# Mutating a minibinder against a Lysobacter STAS/SEC14 domain-containing protein

The target is a STAS/SEC14 domain-containing protein from Lysobacter.

Target sequence: MTIQFRLSDDARLFEVRYVGPLDYAMRTRAVEAAQRRLKDGWVKQILIDFSDAWPVEPADPEQVEQFRKTLARATYPRGARIAFLNPPGEYDDDAIQVGRVSAHFVGRRFRDRRHALAWLRGRL

Starting binder: DFSRLFDPRTGRLTPLGRFLFLFLNDFFGFSSRFRVDPDNVTAEQFERILREAGISIEIEFFR

Backbone model:
């Protein structure tokens, strides 16, 4: 498993890129880890990049359900944003997006890195 | 750029190093698996943990 980190000079943007096979349990932990790190207020924007990750098949239904619950329950500090770039599987399928966005959830999916970064920086 | 995670004078994690260690710990559970105190992690311990967990990390700083 390879994980690549990129941190901006101002320490406000944190990029995490996963390389290799990814199951829903790992996706759940990625969201939880990002949420915890945003809570301490050190980093305001996180990009979680799945462009070189691929789904473990078949998906475990219990893991899928836990992931949906985690997304639905996620909360973020005021002003914090998370962008998900190229999550594996079919993003146009609402099964990956399922989970009501809470009033406090400020996260979006992207297929274009430049759009993700622009949104994280408040330019979209 | 692993060396930027540690203060060369004390050998302890910088604030950046602590942030990355805590992120990885939340993801992989290092504290429970390796009985490590995040406040006292050395460079050798961190490298050993990554090796034993089979995790390769790459770190880049950018503008």
């Amino acid at each position: 498993m390879t994980i690549q980190f990129r941190l901006s000079d101002d320490a406000r943007l944190f990029e995490v890129r996963y390389v290799g096979p990814l199951d829903y349990a790992m996706r759940t932990r990625a969201v939880e880890a990002a949420q915890r790190r945003l809570k301490d207020g050190w980093v305001k924007q996180i990009l979680i990049d799945f462009s070189d990750a691929w789904p473990v098949e078949p998906a475990d239904p219990e893991q899928v359900e836990q992931f949906r619950k985690t997304l639905a329950r996620a909360t973020y500090p005021r002003g914090a944003r998370i962008a998900f770039l190229n999550p594996p599987g079919e993003y146009d399928d609402d099964a990956i997006q399922v989970g009501r966005v809470s009033a406090h959830f400020v996260g979006r999916r992207f297929r274009d890195r430049r759009h993700a970064l622009a949104w994280l920086r408040g330019r979209l | 750029d692993f060396s930027r995670l540690f203060d060369p004078r004390t050998g302890r994690l910088t604030p950046l190093g602590r942030f990355l260690f805590l992120f990885l710990n939340d993801f992989f559970g290092f504290s429970s698996r390796f009985r490590v105190d995040p406040d006292n992690v050395t460079a050798e311990q961190f490298e050993r943990i990554l090796r034993e967990a089979g995790i390769s990390i790459e770190i880049e700083f950018f503008r």

Every structure and binding outcome here is computed, and none is measured.

## 1. p.Asp26Tyr

Is p.Asp26Tyr better than, worse than or tied with the starting design?

It is predicted to be worse. Asp26, on the binder's helix, forms salt bridges with target Arg36 and Arg37. Neutral tyrosine cannot, which may explain the result, though the variant cannot be placed reliably on the target.

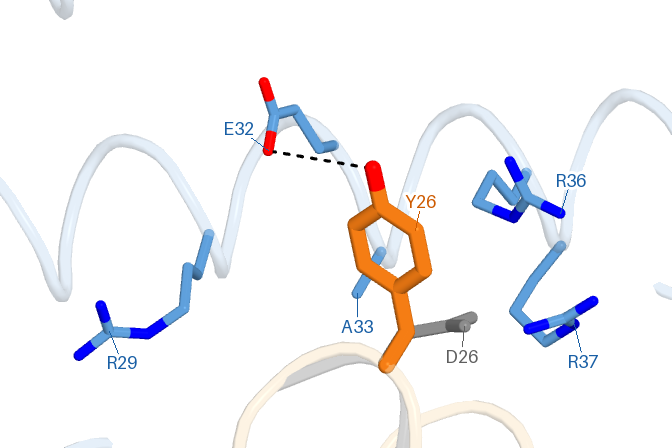
Mutation p.Asp26Tyr, old side chain gray and new orange, with target Ala33, Arg36 and Arg37 in blue. Throughout, dashed lines are the polar contacts of just the one model drawn; only those that persist from model to model count as bonds in the text.

## 2. p.Phe27Glu, p.Ser56Arg and p.Ile57Val

Would you expect these mutations together to loosen the binder's hold?

No, the predicted hold is far tighter, and this becomes the working design. On the helix, Glu27 gives up phenylalanine's contact with target Met26 but adds a salt bridge to Arg29 and hydrogen bonds to Tyr18 and the Ala30 backbone. On the binder's strand, positions 56 and 57 keep their contacts. Glu27 looks well suited, but no mutation is tested alone.

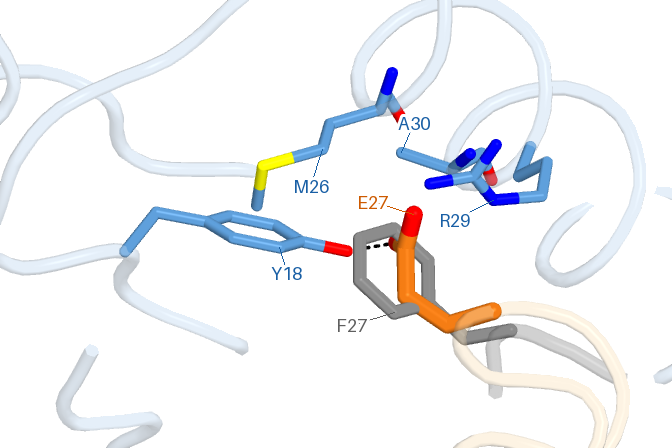
Mutation p.Phe27Glu with target Tyr18, Met26, Arg29 and Ala30.

## 3. p.Arg56Asp

Does p.Arg56Asp weaken or strengthen the grip?

It weakens the predicted grip. Either residue pairs with the backbone of target Met1 and Ile3 and touches Thr2, so local contacts do not explain the decline.

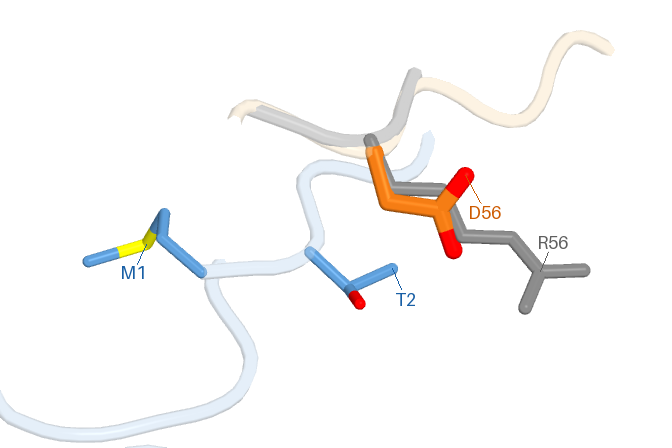
Mutation p.Arg56Asp with target Met1 and Thr2.

## 4. p.Leu20Val

Does p.Leu20Val outperform the working design?

No, predicted binding is on par, and leucine stays. This helix position keeps target Phe5 and trades Phe14 for Leu7, apparently an even hydrophobic exchange here.

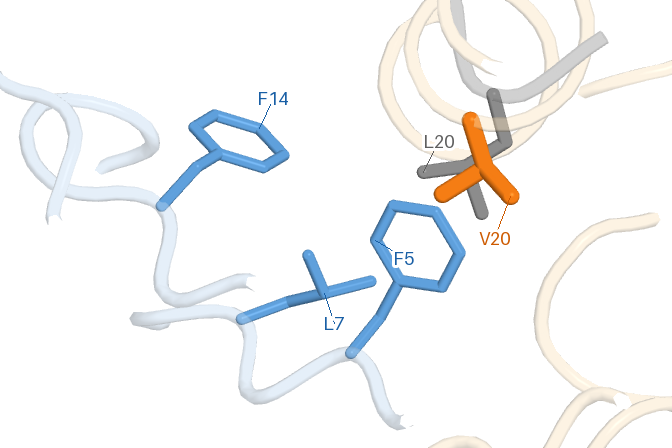
Mutation p.Leu20Val with target Phe5, Leu7 and Phe14.

## 5. p.Glu60Pro

How would you rate p.Glu60Pro?

The prediction makes it very harmful. Binder Glu60 pairs with the backbone of target Phe5 and Leu7 and forms a salt bridge with Arg6, whereas proline only touches Gln4. Lacking an amide hydrogen, proline probably disrupts the pairing between strands.

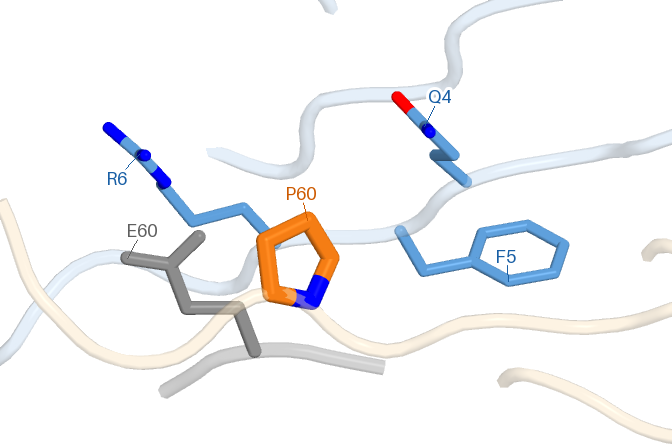
Mutation p.Glu60Pro with target Gln4, Phe5 and Arg6.

## 6. p.Leu24Gln

Is p.Leu24Gln better, worse or a tie?

Predicted binding is far worse. Leu24 on the helix lies against target Ile3 and Phe5, while glutamine keeps only Phe5. A polar amide probably suits this hydrophobic patch poorly.

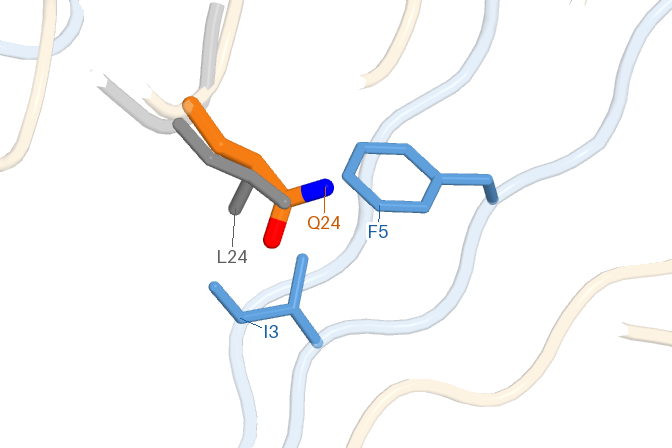
Mutation p.Leu24Gln with target Ile3 and Phe5.

## 7. p.Phe62Ser

Should p.Phe62Ser loosen the hold?

No, the modelled hold is about the same, and phenylalanine stays. Serine loses packing against target Leu7 and Ser8 and backbone pairing with Asp9, but still touches Arg6 and pairs with Leu7. An added hydrogen bond to the Leu7 backbone may compensate.

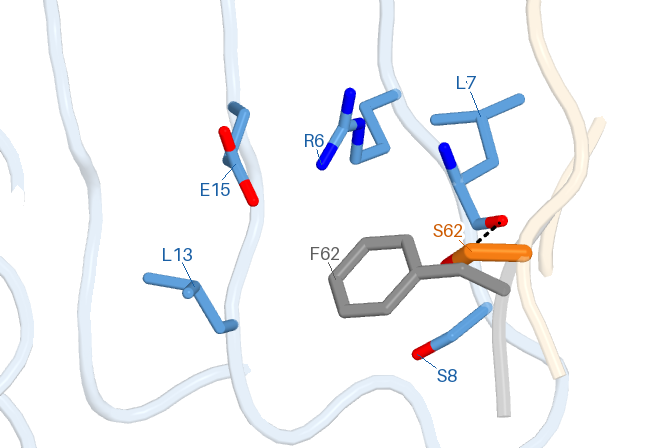
Mutation p.Phe62Ser with target Arg6, Leu7 and Ser8.

## 8. p.Leu16Gln

Does p.Leu16Gln weaken or strengthen the grip?

It strengthens the predicted grip and joins the working design. Both residues reach from the helix to target Leu7 and Trp42, leaving the gain unexplained locally. Elsewhere the changes are mixed: binder Phe23 gains target Ala34, for instance, while binder Glu27 loses its salt bridge.

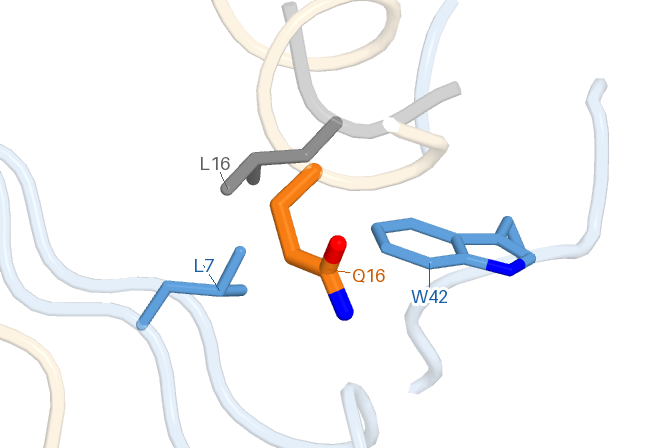
Mutation p.Leu16Gln with target Leu7 and Trp42.

## 9. p.Glu60Arg

Is it fair to say p.Glu60Arg outperforms the working design?

No, it is predicted to underperform. Backbone pairing with target Phe5 and Leu7 survives, but the salt bridge to Arg6 gives way to neighbouring positive charges, which probably repel.

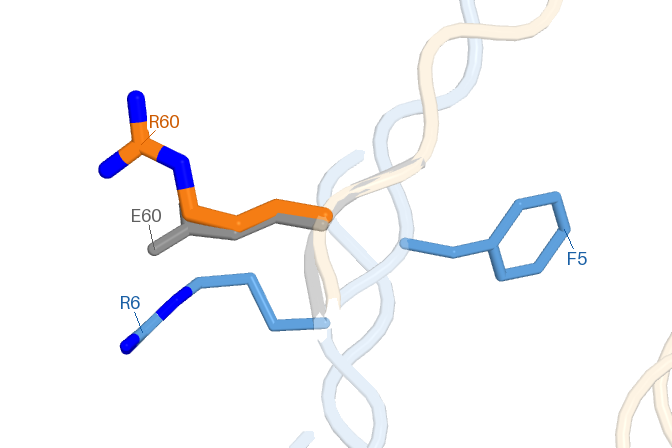
Mutation p.Glu60Arg with target Phe5 and Arg6.

## 10. p.Glu58Gln

How does p.Glu58Gln rate?

It is predicted to be neutral, and glutamate stays. Glutamine preserves the backbone pairing with target Ile3 and Phe5 and the hydrogen bond to Gln4, suggesting that this strand position needs no charge.

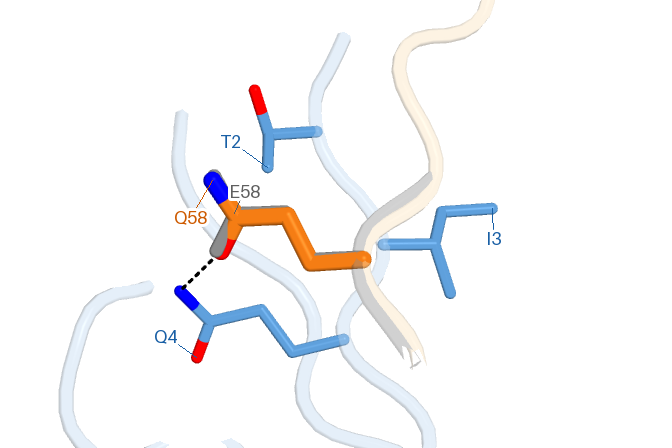
Mutation p.Glu58Gln with target Thr2, Ile3 and Gln4.

## 11. p.Phe23Glu

Would you tag p.Phe23Glu better, worse or tied?

It is far worse in the prediction. Phe23 on the helix contacts target Phe5, Phe14, Val16, Ala33, Ala34 and Arg37. Glutamate loses Val16 and the alanines, and probably pays for burying a charge in a largely hydrophobic pocket.

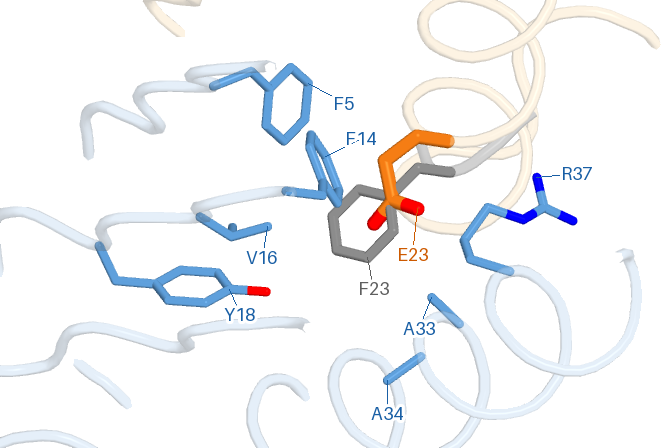
Mutation p.Phe23Glu with target Phe5, Phe14, Val16 and Arg37.

## 12. p.Glu27Asp

Would you expect p.Glu27Asp to loosen the hold?

Yes, the predicted hold loosens greatly. Aspartate keeps hydrogen bonds to target Tyr18 and Arg29 but no longer nestles against Tyr18 and Ala30, and binder Phe28 loses target Met26. Since the charge is unchanged, the shorter side chain is the likely cause.

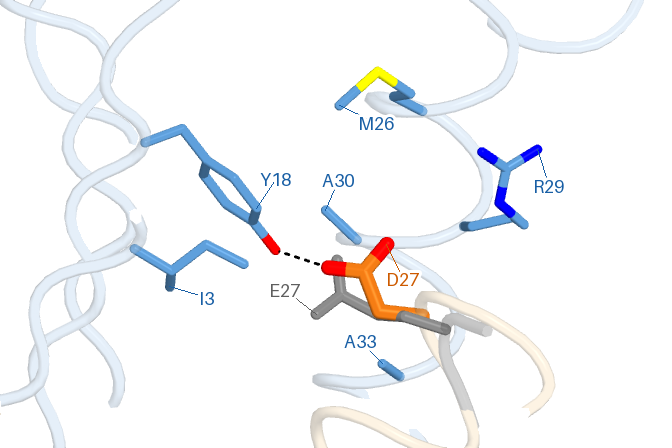
Mutation p.Glu27Asp with target Tyr18, Met26, Arg29 and Ala30.

## 13. p.Phe19Met, p.Leu22Val and p.Phe62Trp

Do these mutations together weaken or strengthen the grip?

They sharply weaken the predicted grip. On the helix, Met19 loses target Arg37, while Val22 keeps Arg37 and adds Trp42. On the strand, Trp62 loses packing with target Leu7 and Leu13 and pairing with Asp9. The decline cannot be assigned to any one mutation.

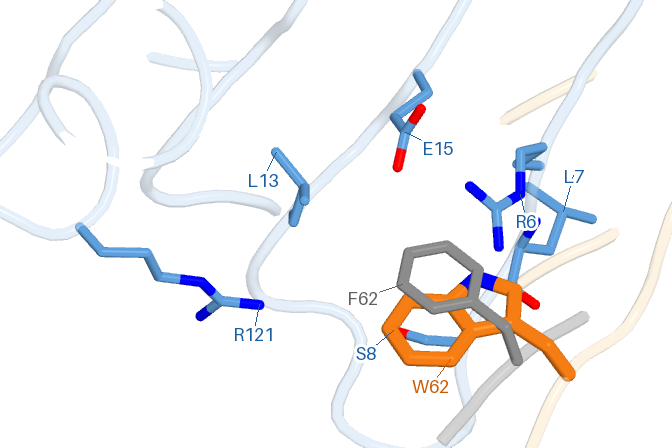
Mutation p.Phe62Trp with target Arg6, Leu7, Ser8 and Leu13.

## 14. p.Leu22Met

Does p.Leu22Met outperform the working design?

No, computed binding is on par, and leucine stays. Both side chains rest against target Arg37, presumably offering it similar nonpolar surfaces.

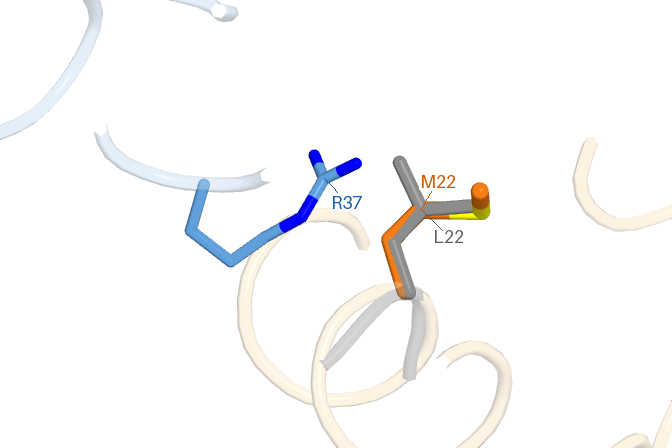
Mutation p.Leu22Met with target Arg37.

## 15. p.Phe23Trp

How would you rate p.Phe23Trp?

Its expected effect is neutral, and phenylalanine stays. Tryptophan loses target Phe14 but reaches Ala30, Ile46 and Ile48 and hydrogen bonds to Tyr18. The pocket seems to accept a larger aromatic ring without rewarding the extra contacts.

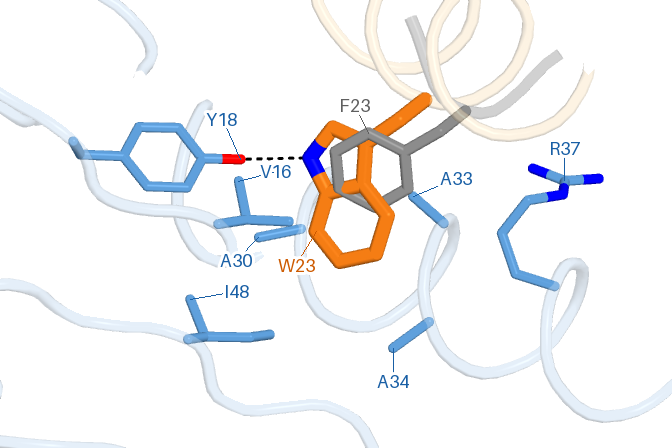
Mutation p.Phe23Trp with target Val16, Tyr18, Ala30 and Ile48.

## 16. p.Leu20Glu

Is p.Leu20Glu better, worse or a tie?

It is predicted to be far worse. Binder Leu20 sits against target Phe5 and Phe14, where a charge is probably unwelcome. No dependable binding arrangement emerges for the variant, so its contacts are unknown.

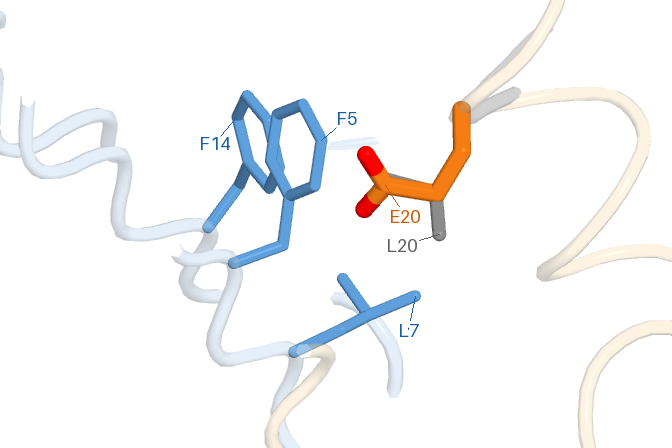
Mutation p.Leu20Glu, overlaid on the earlier design's pose, with target Phe5, Leu7 and Phe14.

## 17. p.Phe28Ile

Should p.Phe28Ile loosen the hold?

Yes, the modelled hold loosens. Phe28 on the helix touches target Ile3 and Met26, whereas isoleucine makes no consistent contact, probably for lack of reach.

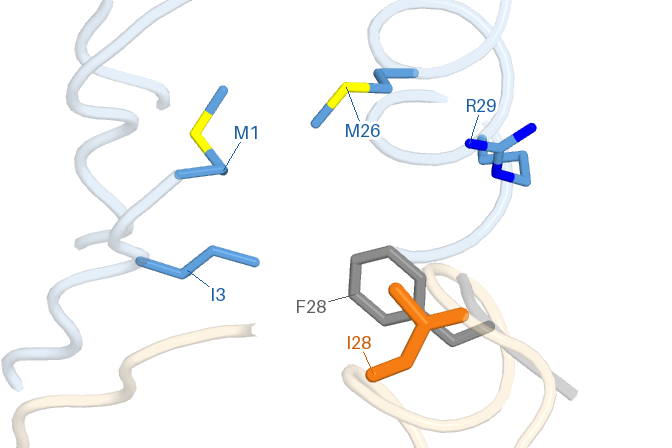
Mutation p.Phe28Ile with target Ile3 and Met26.

## 18. p.Leu20Val

With Gln16 now in the binder, does p.Leu20Val weaken or strengthen the grip?

It strengthens the predicted grip and is carried forward. Valine again keeps target Phe5 and trades Phe14 for Leu7. This time binder Gln16 leaves target Trp42, touches Ala11 and hydrogen bonds to the backbone of Ser8 and Asp9. The earlier Leu16 side chain cannot make such bonds, which may explain why the same mutation only ties in variant 4.

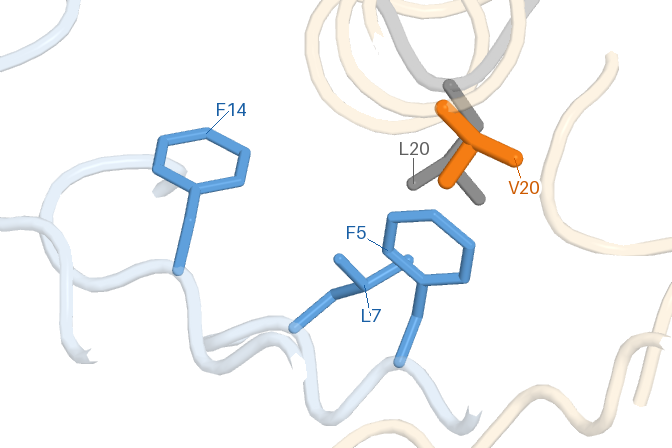
Mutation p.Leu20Val with target Phe5, Leu7 and Phe14.

## 19. p.Phe62Tyr

Does p.Phe62Tyr outperform the working design?

No, predicted binding is comparable, and phenylalanine stays. Tyrosine keeps the backbone pairing and exchanges contact with target Leu13 for a hydrogen bond to Glu15, apparently an even trade.

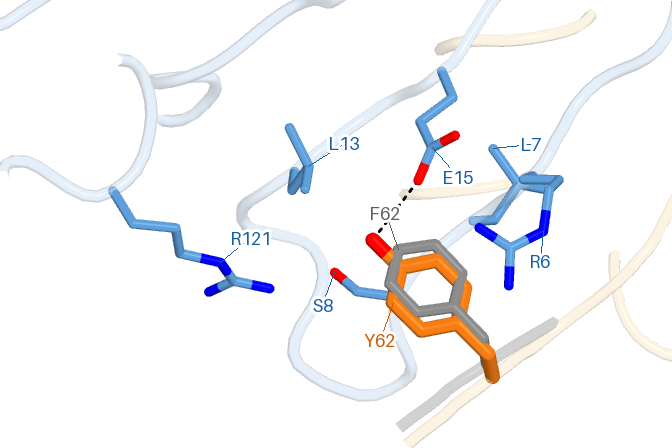
Mutation p.Phe62Tyr with target Arg6, Leu7, Leu13 and Glu15.

## What this target wants

The best design is variant 18, carrying p.Leu16Gln, p.Leu20Val, p.Phe27Glu, p.Ser56Arg and p.Ile57Val. It is predicted to bind far better than the starting design, with a confidently modelled interface.

Final binder: DFSRLFDPRTGRLTPQGRFVFLFLNDEFGFSSRFRVDPDNVTAEQFERILREAGIRVEIEFFR

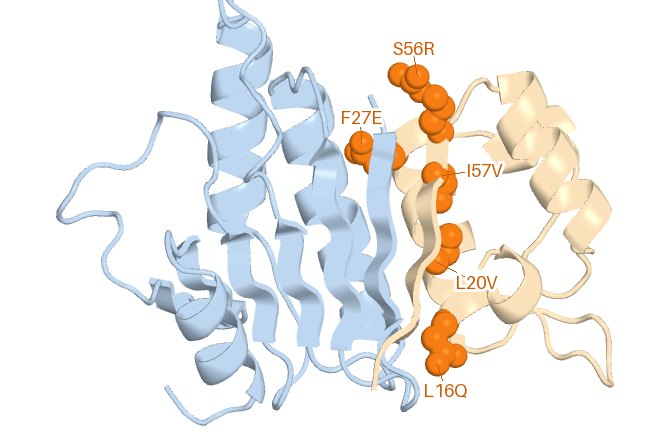
The final complex, with the target pale blue, the binder pale orange and mutated side chains as orange spheres.

The predictions favor a binder strand, spanning positions 56 to 62, that pairs with the backbone of target Ile3, Phe5 and Leu7. Position 60 does best with glutamate opposite target Arg6, and position 56 prefers arginine to aspartate. Position 58 tolerates glutamine, and position 62 serine or tyrosine.

On the binder's helix, they favor an aromatic ring at 23, leucine at 24, phenylalanine at 28, and valine at 20 together with glutamine at 16. Phe19 also packs broadly, though it is never mutated alone. Beside this hydrophobic core, acidic residues suit the target's arginines: binder Asp26 meets Arg36 and Arg37, and binder Glu27 meets Arg29 as well as Tyr18.

The predictions argue against glutamate at 20 or 23, glutamine at 24, tyrosine at 26, shorter side chains at 27 or 28, and proline or arginine at 60.